Single and paired replacements in a minibinder modelled against a DUF5615 domain

The target was a bacterial DUF5615 domain-containing protein, of which the sequence used here may represent one domain. Its binding site centred on a loop and the adjoining helix, which together present tryptophan, phenylalanine and proline side chains, with further loops and charged residues nearby. All structures were computed, and whether a change strengthened, weakened or preserved binding was likewise calculated rather than measured.

Target sequence: MKLLLDENLPKGLKQHFPEHEIYTVRDMGWQGKKNGELLMLMMADNFNVLITFDKNLRHQQNFAKYPIAVLVLNAWGNSMPFLEPLLPQMRETLSRSLPTGATVVSLS

Starting 91-residue binder: SRRMRRLLAALRRIARIFRRVRRQGDTERTRRIKRRLRRLFLRIGKQAVRLEREENGDEGDHEVEVNEEAADASSDEDTEKFMRTFLARYQ

This is the structural model for those sequences.
Amino acid sequence: MKLLLDENLPKGLKQHFPEHEIYTVRDMGWQGKKNGELLMLMMADNFNVLITFDKNLRHQQNFAKYPIAVLVLNAWGNSMPFLEPLLPQMRETLSRSLPTGATVVSLS
Amino acid sequence: SRRMRRLLAALRRIARIFRRVRRQGDTERTRRIKRRLRRLFLRIGKQAVRLEREENGDEGDHEVEVNEEAADASSDEDTEKFMRTFLARYQ
Repeated sequence: MKLLLDENLPKGLKQHFPEHEIYTVRDMGWQGKKNGELLMLMMADNFNVLITFDKNLRHQQNFAKYPIAVLVLNAWGNSMPFLEPLLPQMRETLSRSLPTGATVVSLS
Repeated sequence: SRRMRRLLAALRRIARIFRRVRRQGDTERTRRIKRRLRRLFLRIGKQAVRLEREENGDEGDHEVEVNEEAADASSDEDTEKFMRTFLARYQ
């Protein structure tokens, strides 16, 4: 799948998903885009999944308007040491067909 | 570095105390203590990550953020797994 890492996530996550095409918001030059704008840019560039730490995204009602899956990382922090324990579940979740809208990944 | 070793020693102590409190059972008192230990681990862990970035010269574009709400919602089993995995990074 084609994955976008939100700008609040470390680029070091990219190496853990070699089976996917993965870019950062910085790679795309989309820094500072609001969530709706970001989702529209992703649609135009054929992205399948947005991966984010932003817990506000899981509460937004307008996800159903966009054919984009959003993977929300419910981790203790946004740095690699906080995210590494979630990697197995992230990889498993991304190996499945994801619904449009938010899917939450947490330790349990 | 000496500062990093101090932070890691504190994190290891917190993990040991968490396991001891968990063995005492699931009461209102032990739940409050475990919540405090999660938050303390998170605060010191944030400091350790910031120090690692400073020492490696890798400060990145994003701030180091933590999520106390996620920590508060975690089970005891997931908390112990998290603490073990976090600390294993620094062995």

In the starting model, the binder's second, third and fourth helices gathered around target Trp76, while the second and fourth also met target Pro81 and Phe82. A binder loop formed backbone hydrogen bonds with target Trp76 and Asn78. Each round modified the best design so far, termed the baseline, and was compared with it.

In round 1, the predicted change in binding for V66W+A71W was a large decrease. Binder Val66, in the loop, had rested against target Phe82, and Ala71, in helix 3, against target Trp76. The variant could not be placed on the target with confidence, so its contacts were unknown. Two bulky indole rings may have overfilled spaces suited to small side chains, although either could have been responsible. The baseline was kept.

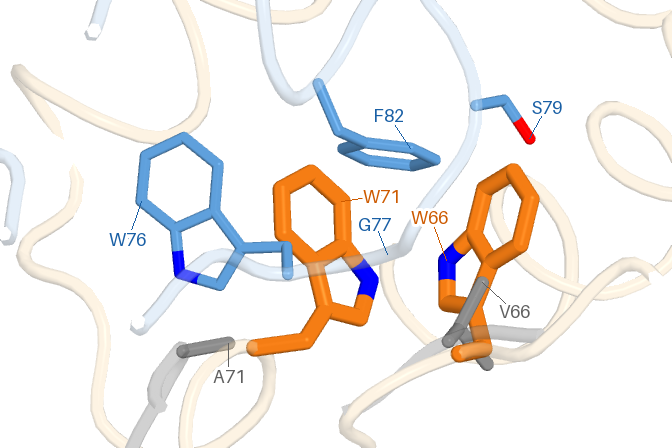
V66W+A71W near target Trp76, Gly77, Ser79 and Phe82, with old side chains in gray, new ones in orange and target residues in blue. These views use one predicted model apiece and draw its polar contacts as dashes; the text goes by what most predictions agree on, which may be fewer bonds.

Round 2 considered V64T, which tended to leave predicted binding unchanged. Both valine and threonine at this binder loop position only grazed target Asn78 and Ser79. The two are similar in shape, and the added hydroxyl found no steady partner on the target. Val64 was retained.

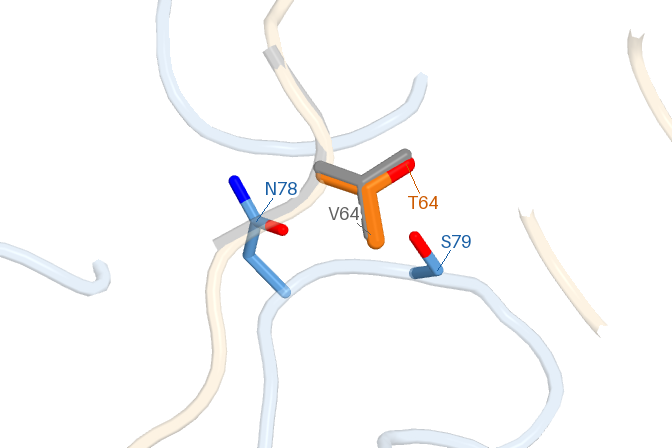
V64T beside target Asn78 and Ser79.

The finding for E69Q in round 3 was that it left the modelled interaction about as strong as before. Glu69, in binder helix 3, had formed a salt bridge with target Lys55, whereas the neutral glutamine made no lasting contact. The bridge evidently contributed little, as is common for ion pairs that compete with water. The replacement was not adopted.

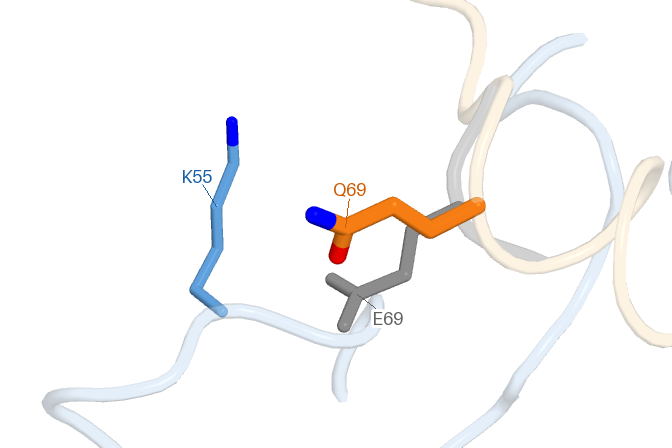
E69Q and target Lys55.

With E65Q in round 4, the modelled complex seemed more tightly bound. Like the glutamate, Gln65 in the binder loop lay against target Asn78 and held it through backbone hydrogen bonds. The differences arose nearby: binder Asp61 gave up a salt bridge with target Arg26, settled against target Pro10 and Lys11, and hydrogen-bonded to the Lys11 backbone, while binder His62 lost contact with target Asn8. Removing a charge from this acidic loop may have let it seat more favorably. The variant became the baseline.

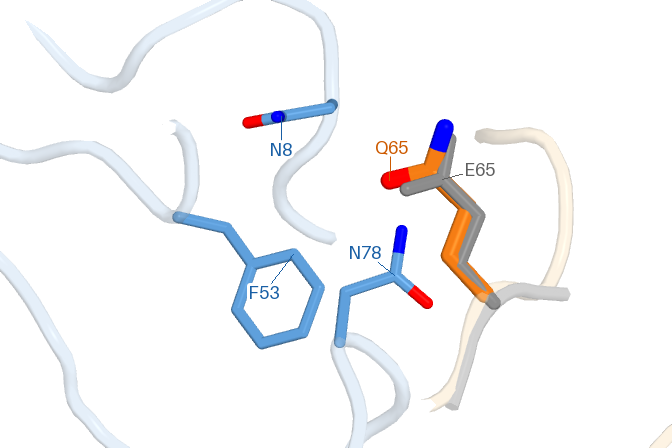
E65Q with target Asn8, Phe53 and Asn78.

In round 5, the model indicated that H62P+R89Y likely enhanced binding. His62, in the binder loop, had touched target Leu9, Pro10, Asn78 and Ser79, with a hydrogen bond to Ser79; the proline instead met target Asn8 and Leu9. In helix 4, Arg89 had contacted target Pro81 and formed a salt bridge with Glu84, whereas the tyrosine lay against target Met80, Pro81 and Glu84. Binder Asp61 also lost its side contact with target Lys11. Proline may have stiffened the loop, and an aromatic ring plausibly suited the methionine and proline surface, but the two effects were not separated. Both replacements were carried forward.

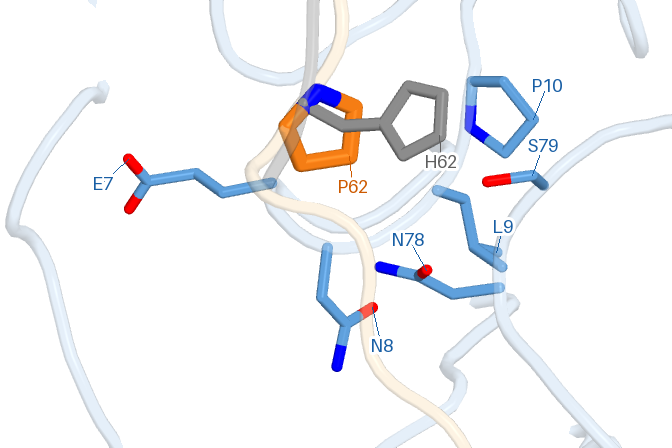
H62P among target Glu7, Asn8, Leu9, Pro10, Asn78 and Ser79.

The replacement pair of round 6, D78N+T79D, underperformed the baseline in predicted binding. Both positions lay in binder helix 4. Asp78 had touched target Leu107 and Ser108 and hydrogen-bonded to the latter, but the asparagine kept only the Leu107 contact. Asp79 still met target Trp76, as the threonine had, while binder Ser74 lost both its hydrogen bond and its packing with that tryptophan. A carboxylate beside the indole ring may have been unfavorable, though the lost hydrogen bonds could also have mattered. Neither replacement was kept.

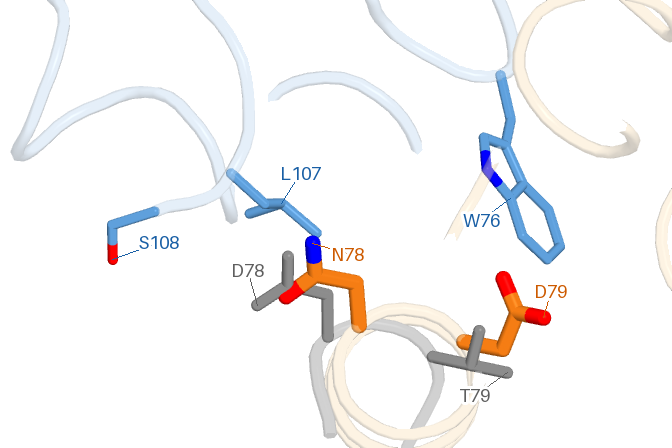
D78N+T79D with target Trp76, Leu107 and Ser108.

In round 7, the computed change in binding for V64M+V66I was negligible. In the binder loop, Met64 remained at the fringe of target Asn78 and Ser79, and Ile66 preserved the valine's contact with target Phe82. Binder Pro62 and Gln65 gained contacts with target Pro10 and Phe53, respectively, and binder Asn67 gained a hydrogen bond to target Asn74, but binder Asp61 lost its bond to the target Lys11 backbone. Modestly larger hydrophobic side chains thus appeared to fit without benefit, and the baseline stood.

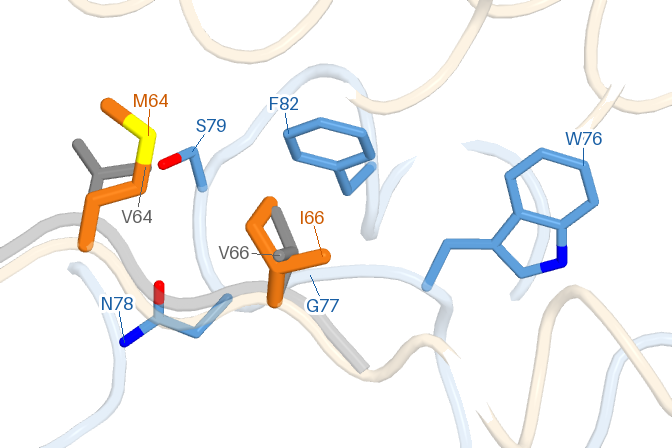
V64M+V66I alongside target Trp76, Gly77, Asn78, Ser79 and Phe82.

Round 8 examined E59Q, which tended to preserve predicted binding. Glu59, in the binder loop, had formed a backbone hydrogen bond to target Lys11, which the glutamine only brushed. This peripheral bond seemed dispensable, and the result suggested that neutralizing the loop's acidic residues was not helpful everywhere. Glu59 was retained.

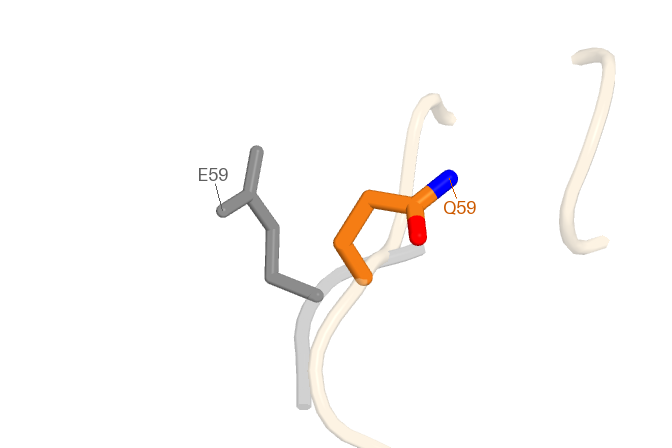
E59Q, with no target residue close enough to be drawn.

For S74V+D78N in round 9, the main point was that the predicted interaction held at about its previous strength. Valine at binder loop position 74 gave up the serine's hydrogen bond to target Trp76 but stayed against the ring and also reached target Leu107. Binder Asn78 touched target Ser108 without the aspartate's hydrogen bond or Leu107 contact. Binder Ser75 gained hydrogen bonds to the Ser108 backbone, and binder Asn67 ceased to lean on Trp76. The tolerance of D78N here pointed toward T79D as the liability in round 6, unless Val74 was compensating. The pair was not adopted.

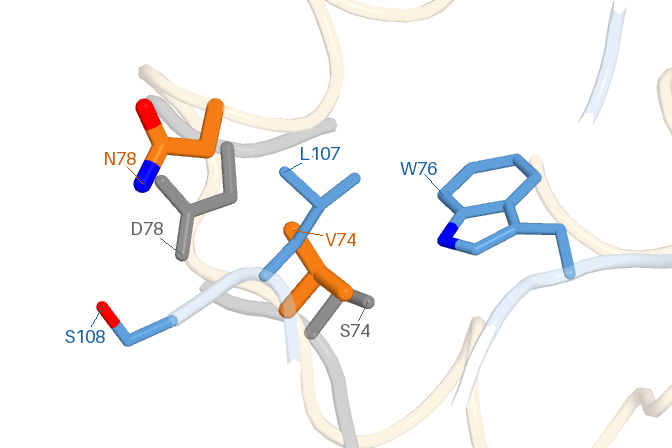
S74V+D78N near target Trp76, Leu107 and Ser108.

With E69D in round 10, the modelled complex seemed just as tightly bound. Aspartate kept the negative charge on binder helix 3 but, being one methylene shorter, apparently could not sustain the salt bridge to target Lys55. This agreed with the indifference to glutamine at the same position, and the baseline was unchanged.

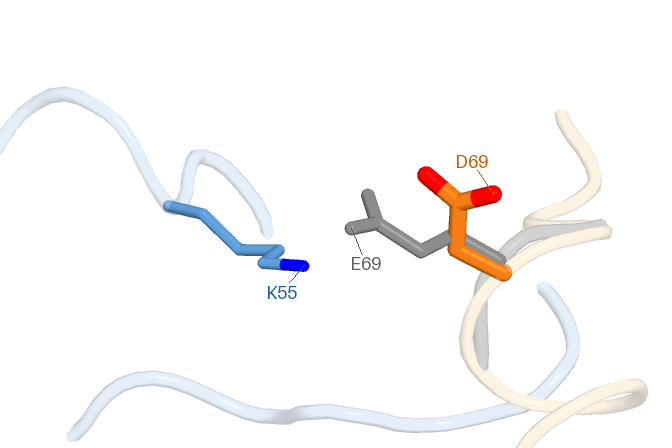
E69D and target Lys55.

According to the model, F82V in round 11 likely enhanced binding by a large margin. The binder's Phe82, in helix 4, had contacted target Trp76, Phe82 and Pro85. The valine kept the first two and touched target Leu107 in place of Pro85, while binder Val66 lost contact with target Phe82. These shifts alone did not explain so large a gain. One possibility was that a compact side chain fitted between the target's aromatic rings with less crowding than a third ring did. F82V joined the baseline.

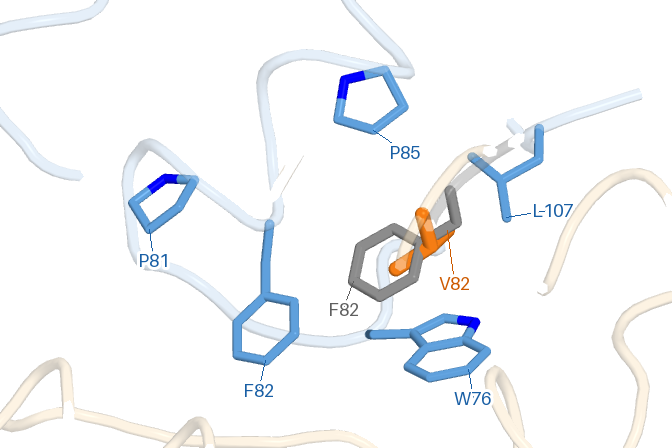
F82V amid target Trp76, Pro81, Phe82, Pro85 and Leu107.

In round 12, the pair E69K+F86K fell far below the baseline in predicted binding. Lys69, in binder helix 3, lost the salt bridge to target Lys55 and made no steady contact. Lys86, in helix 4, still lay against target Pro81 and Phe82, but put a charged, flexible chain where an aromatic ring had covered a nonpolar surface. Because losing the bridge had been harmless earlier, F86K was the likelier cause, although repulsion between Lys69 and target Lys55 could not be excluded. Both replacements were discarded.

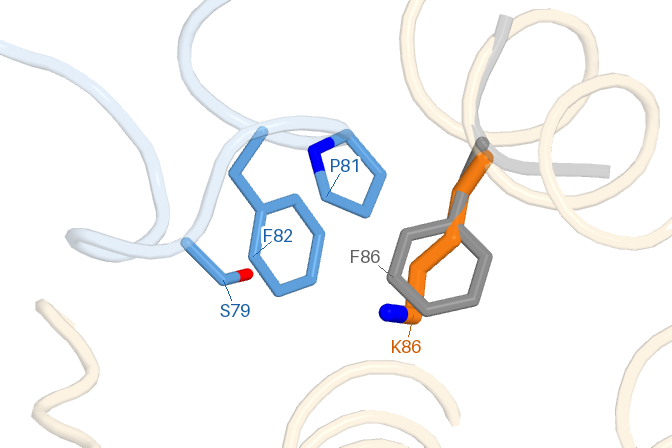
F86K beside target Ser79, Pro81 and Phe82.

In round 13, E69D was applied to the baseline that now contained Val82, and the predicted change in binding was again negligible. The binder's aspartate made only a glancing contact with target Lys55 in place of the salt bridge, and binder Glu59 lost its backbone hydrogen bond to target Lys11. Both interactions once more appeared expendable. Glu69 remained.

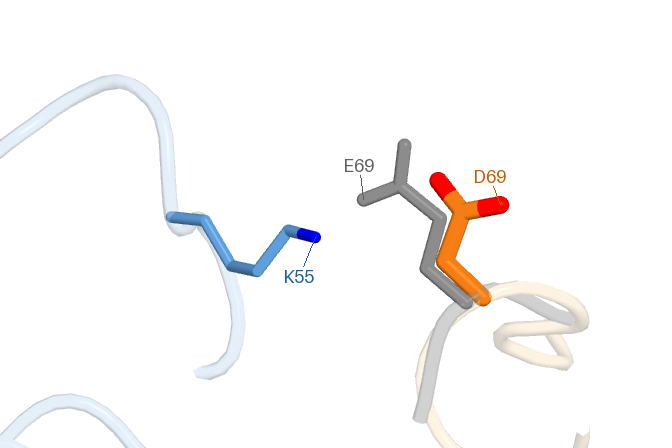
E69D shown with target Lys55.

Round 14 considered T79Y, which tended to worsen predicted binding. The tyrosine in binder helix 4 contacted target Trp76, as the threonine had, but binder Arg38 and Ala70 lost their contacts with that residue, and binder Val82 lost target Phe82. The large ring may have pushed apart the side chains enclosing the tryptophan. Together with round 6, this suggested that position 79 suited a small, uncharged residue, and Thr79 was kept.

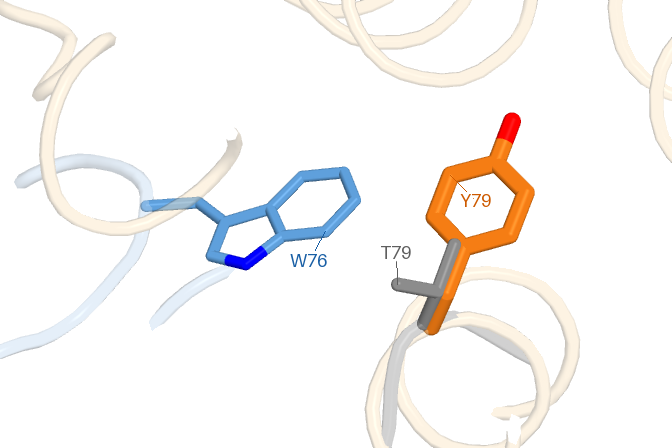
T79Y against target Trp76.

The observation for A71V in round 15 was that it left the computed interaction essentially as it was. Valine in binder helix 3 maintained the alanine's contact with target Trp76. Binder Asn67 and Ala70 no longer pressed against that residue, while binder Lys81 gained a contact with target Pro85. The slight extra bulk seemed to redistribute the packing without improving it, and Ala71 was retained.

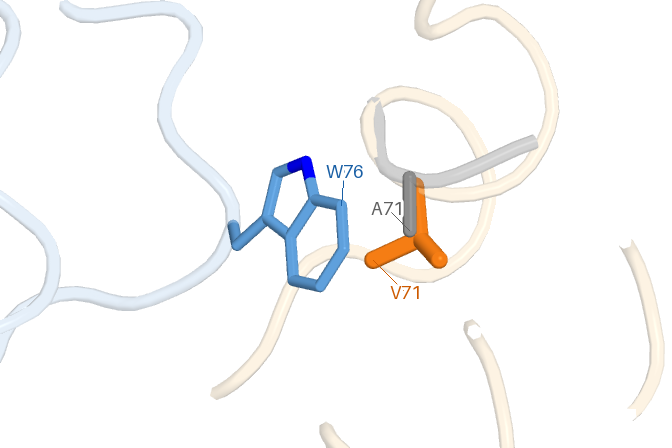
A71V against target Trp76.

With P62T+V82I in round 16, the modelled complex seemed about as tightly bound as the baseline. Binder Pro62 had touched target Asn8, Leu9 and Pro10, but the threonine reached only Asn8. Binder Glu59 and Asp61 lost their hydrogen bonds to target Lys11, and Asp61 also left target Pro10. In helix 4, Ile82 reproduced the valine's contacts with target Trp76, Phe82 and Leu107. Unless opposing effects cancelled, either branched side chain suited position 82 and proline was not essential at 62. Neither replacement was adopted.

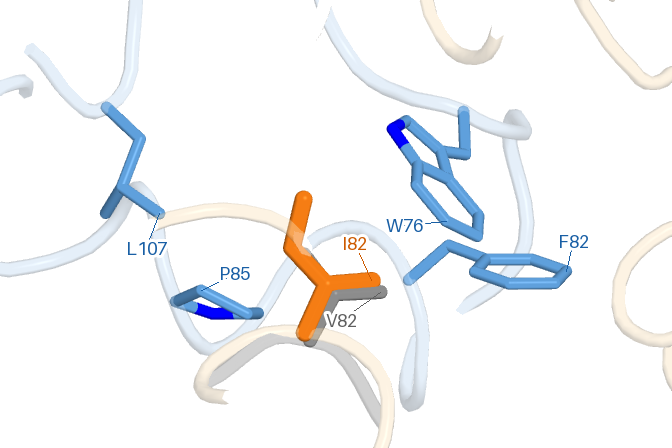
V82I with target Trp76, Phe82, Pro85 and Leu107.

The best design overall was that of round 11, carrying H62P+E65Q+F82V+R89Y. Its interface was modelled with confidence, and its predicted binding was far better than that of the starting design.

Final sequence: SRRMRRLLAALRRIARIFRRVRRQGDTERTRRIKRRLRRLFLRIGKQAVRLEREENGDEGDPEVQVNEEAADASSDEDTEKVMRTFLAYYQ

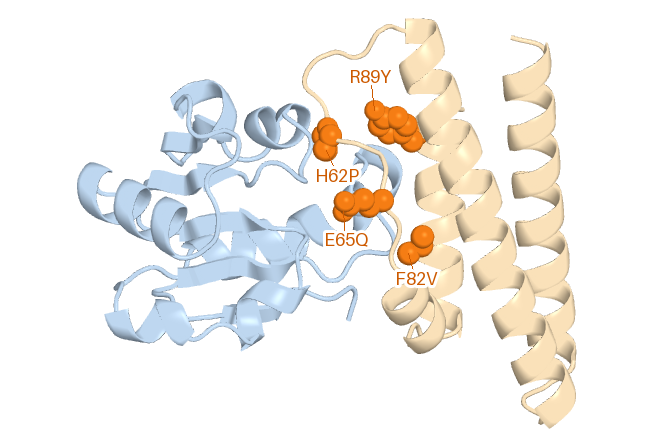
The whole final complex, with the target in pale blue, the binder in pale orange and side chains that differ from the start as orange spheres.

Overall, the predictions favored a close, uncrowded enclosure of target Trp76 and Phe82. Binder Arg38, Leu42, Ala70, Ala71, Ser74, Thr79 and Val82 surrounded the tryptophan, with Leu42 and Val82 also meeting the phenylalanine. Position 82 did best with a compact, branched hydrophobic side chain, position 79 with threonine, and position 71 with alanine or valine. The target surface from Met80 to Phe82 appeared to suit aromatic residues at binder positions 86 and 89, although both were changed only in pairs. In the binder loop, positions 63, 65 and 67 supplied backbone hydrogen bonds to target Asn78 and Trp76, and neutral glutamine was preferred to glutamate at 65. Position 64, the salt bridge to target Lys55 and the hydrogen bonds to target Lys11 seemed to matter little. The predictions argued against tyrosine at 79, against tryptophans at 66 and 71 together and, less certainly, against charges at 79 or 86, where the binder met the target's nonpolar rings.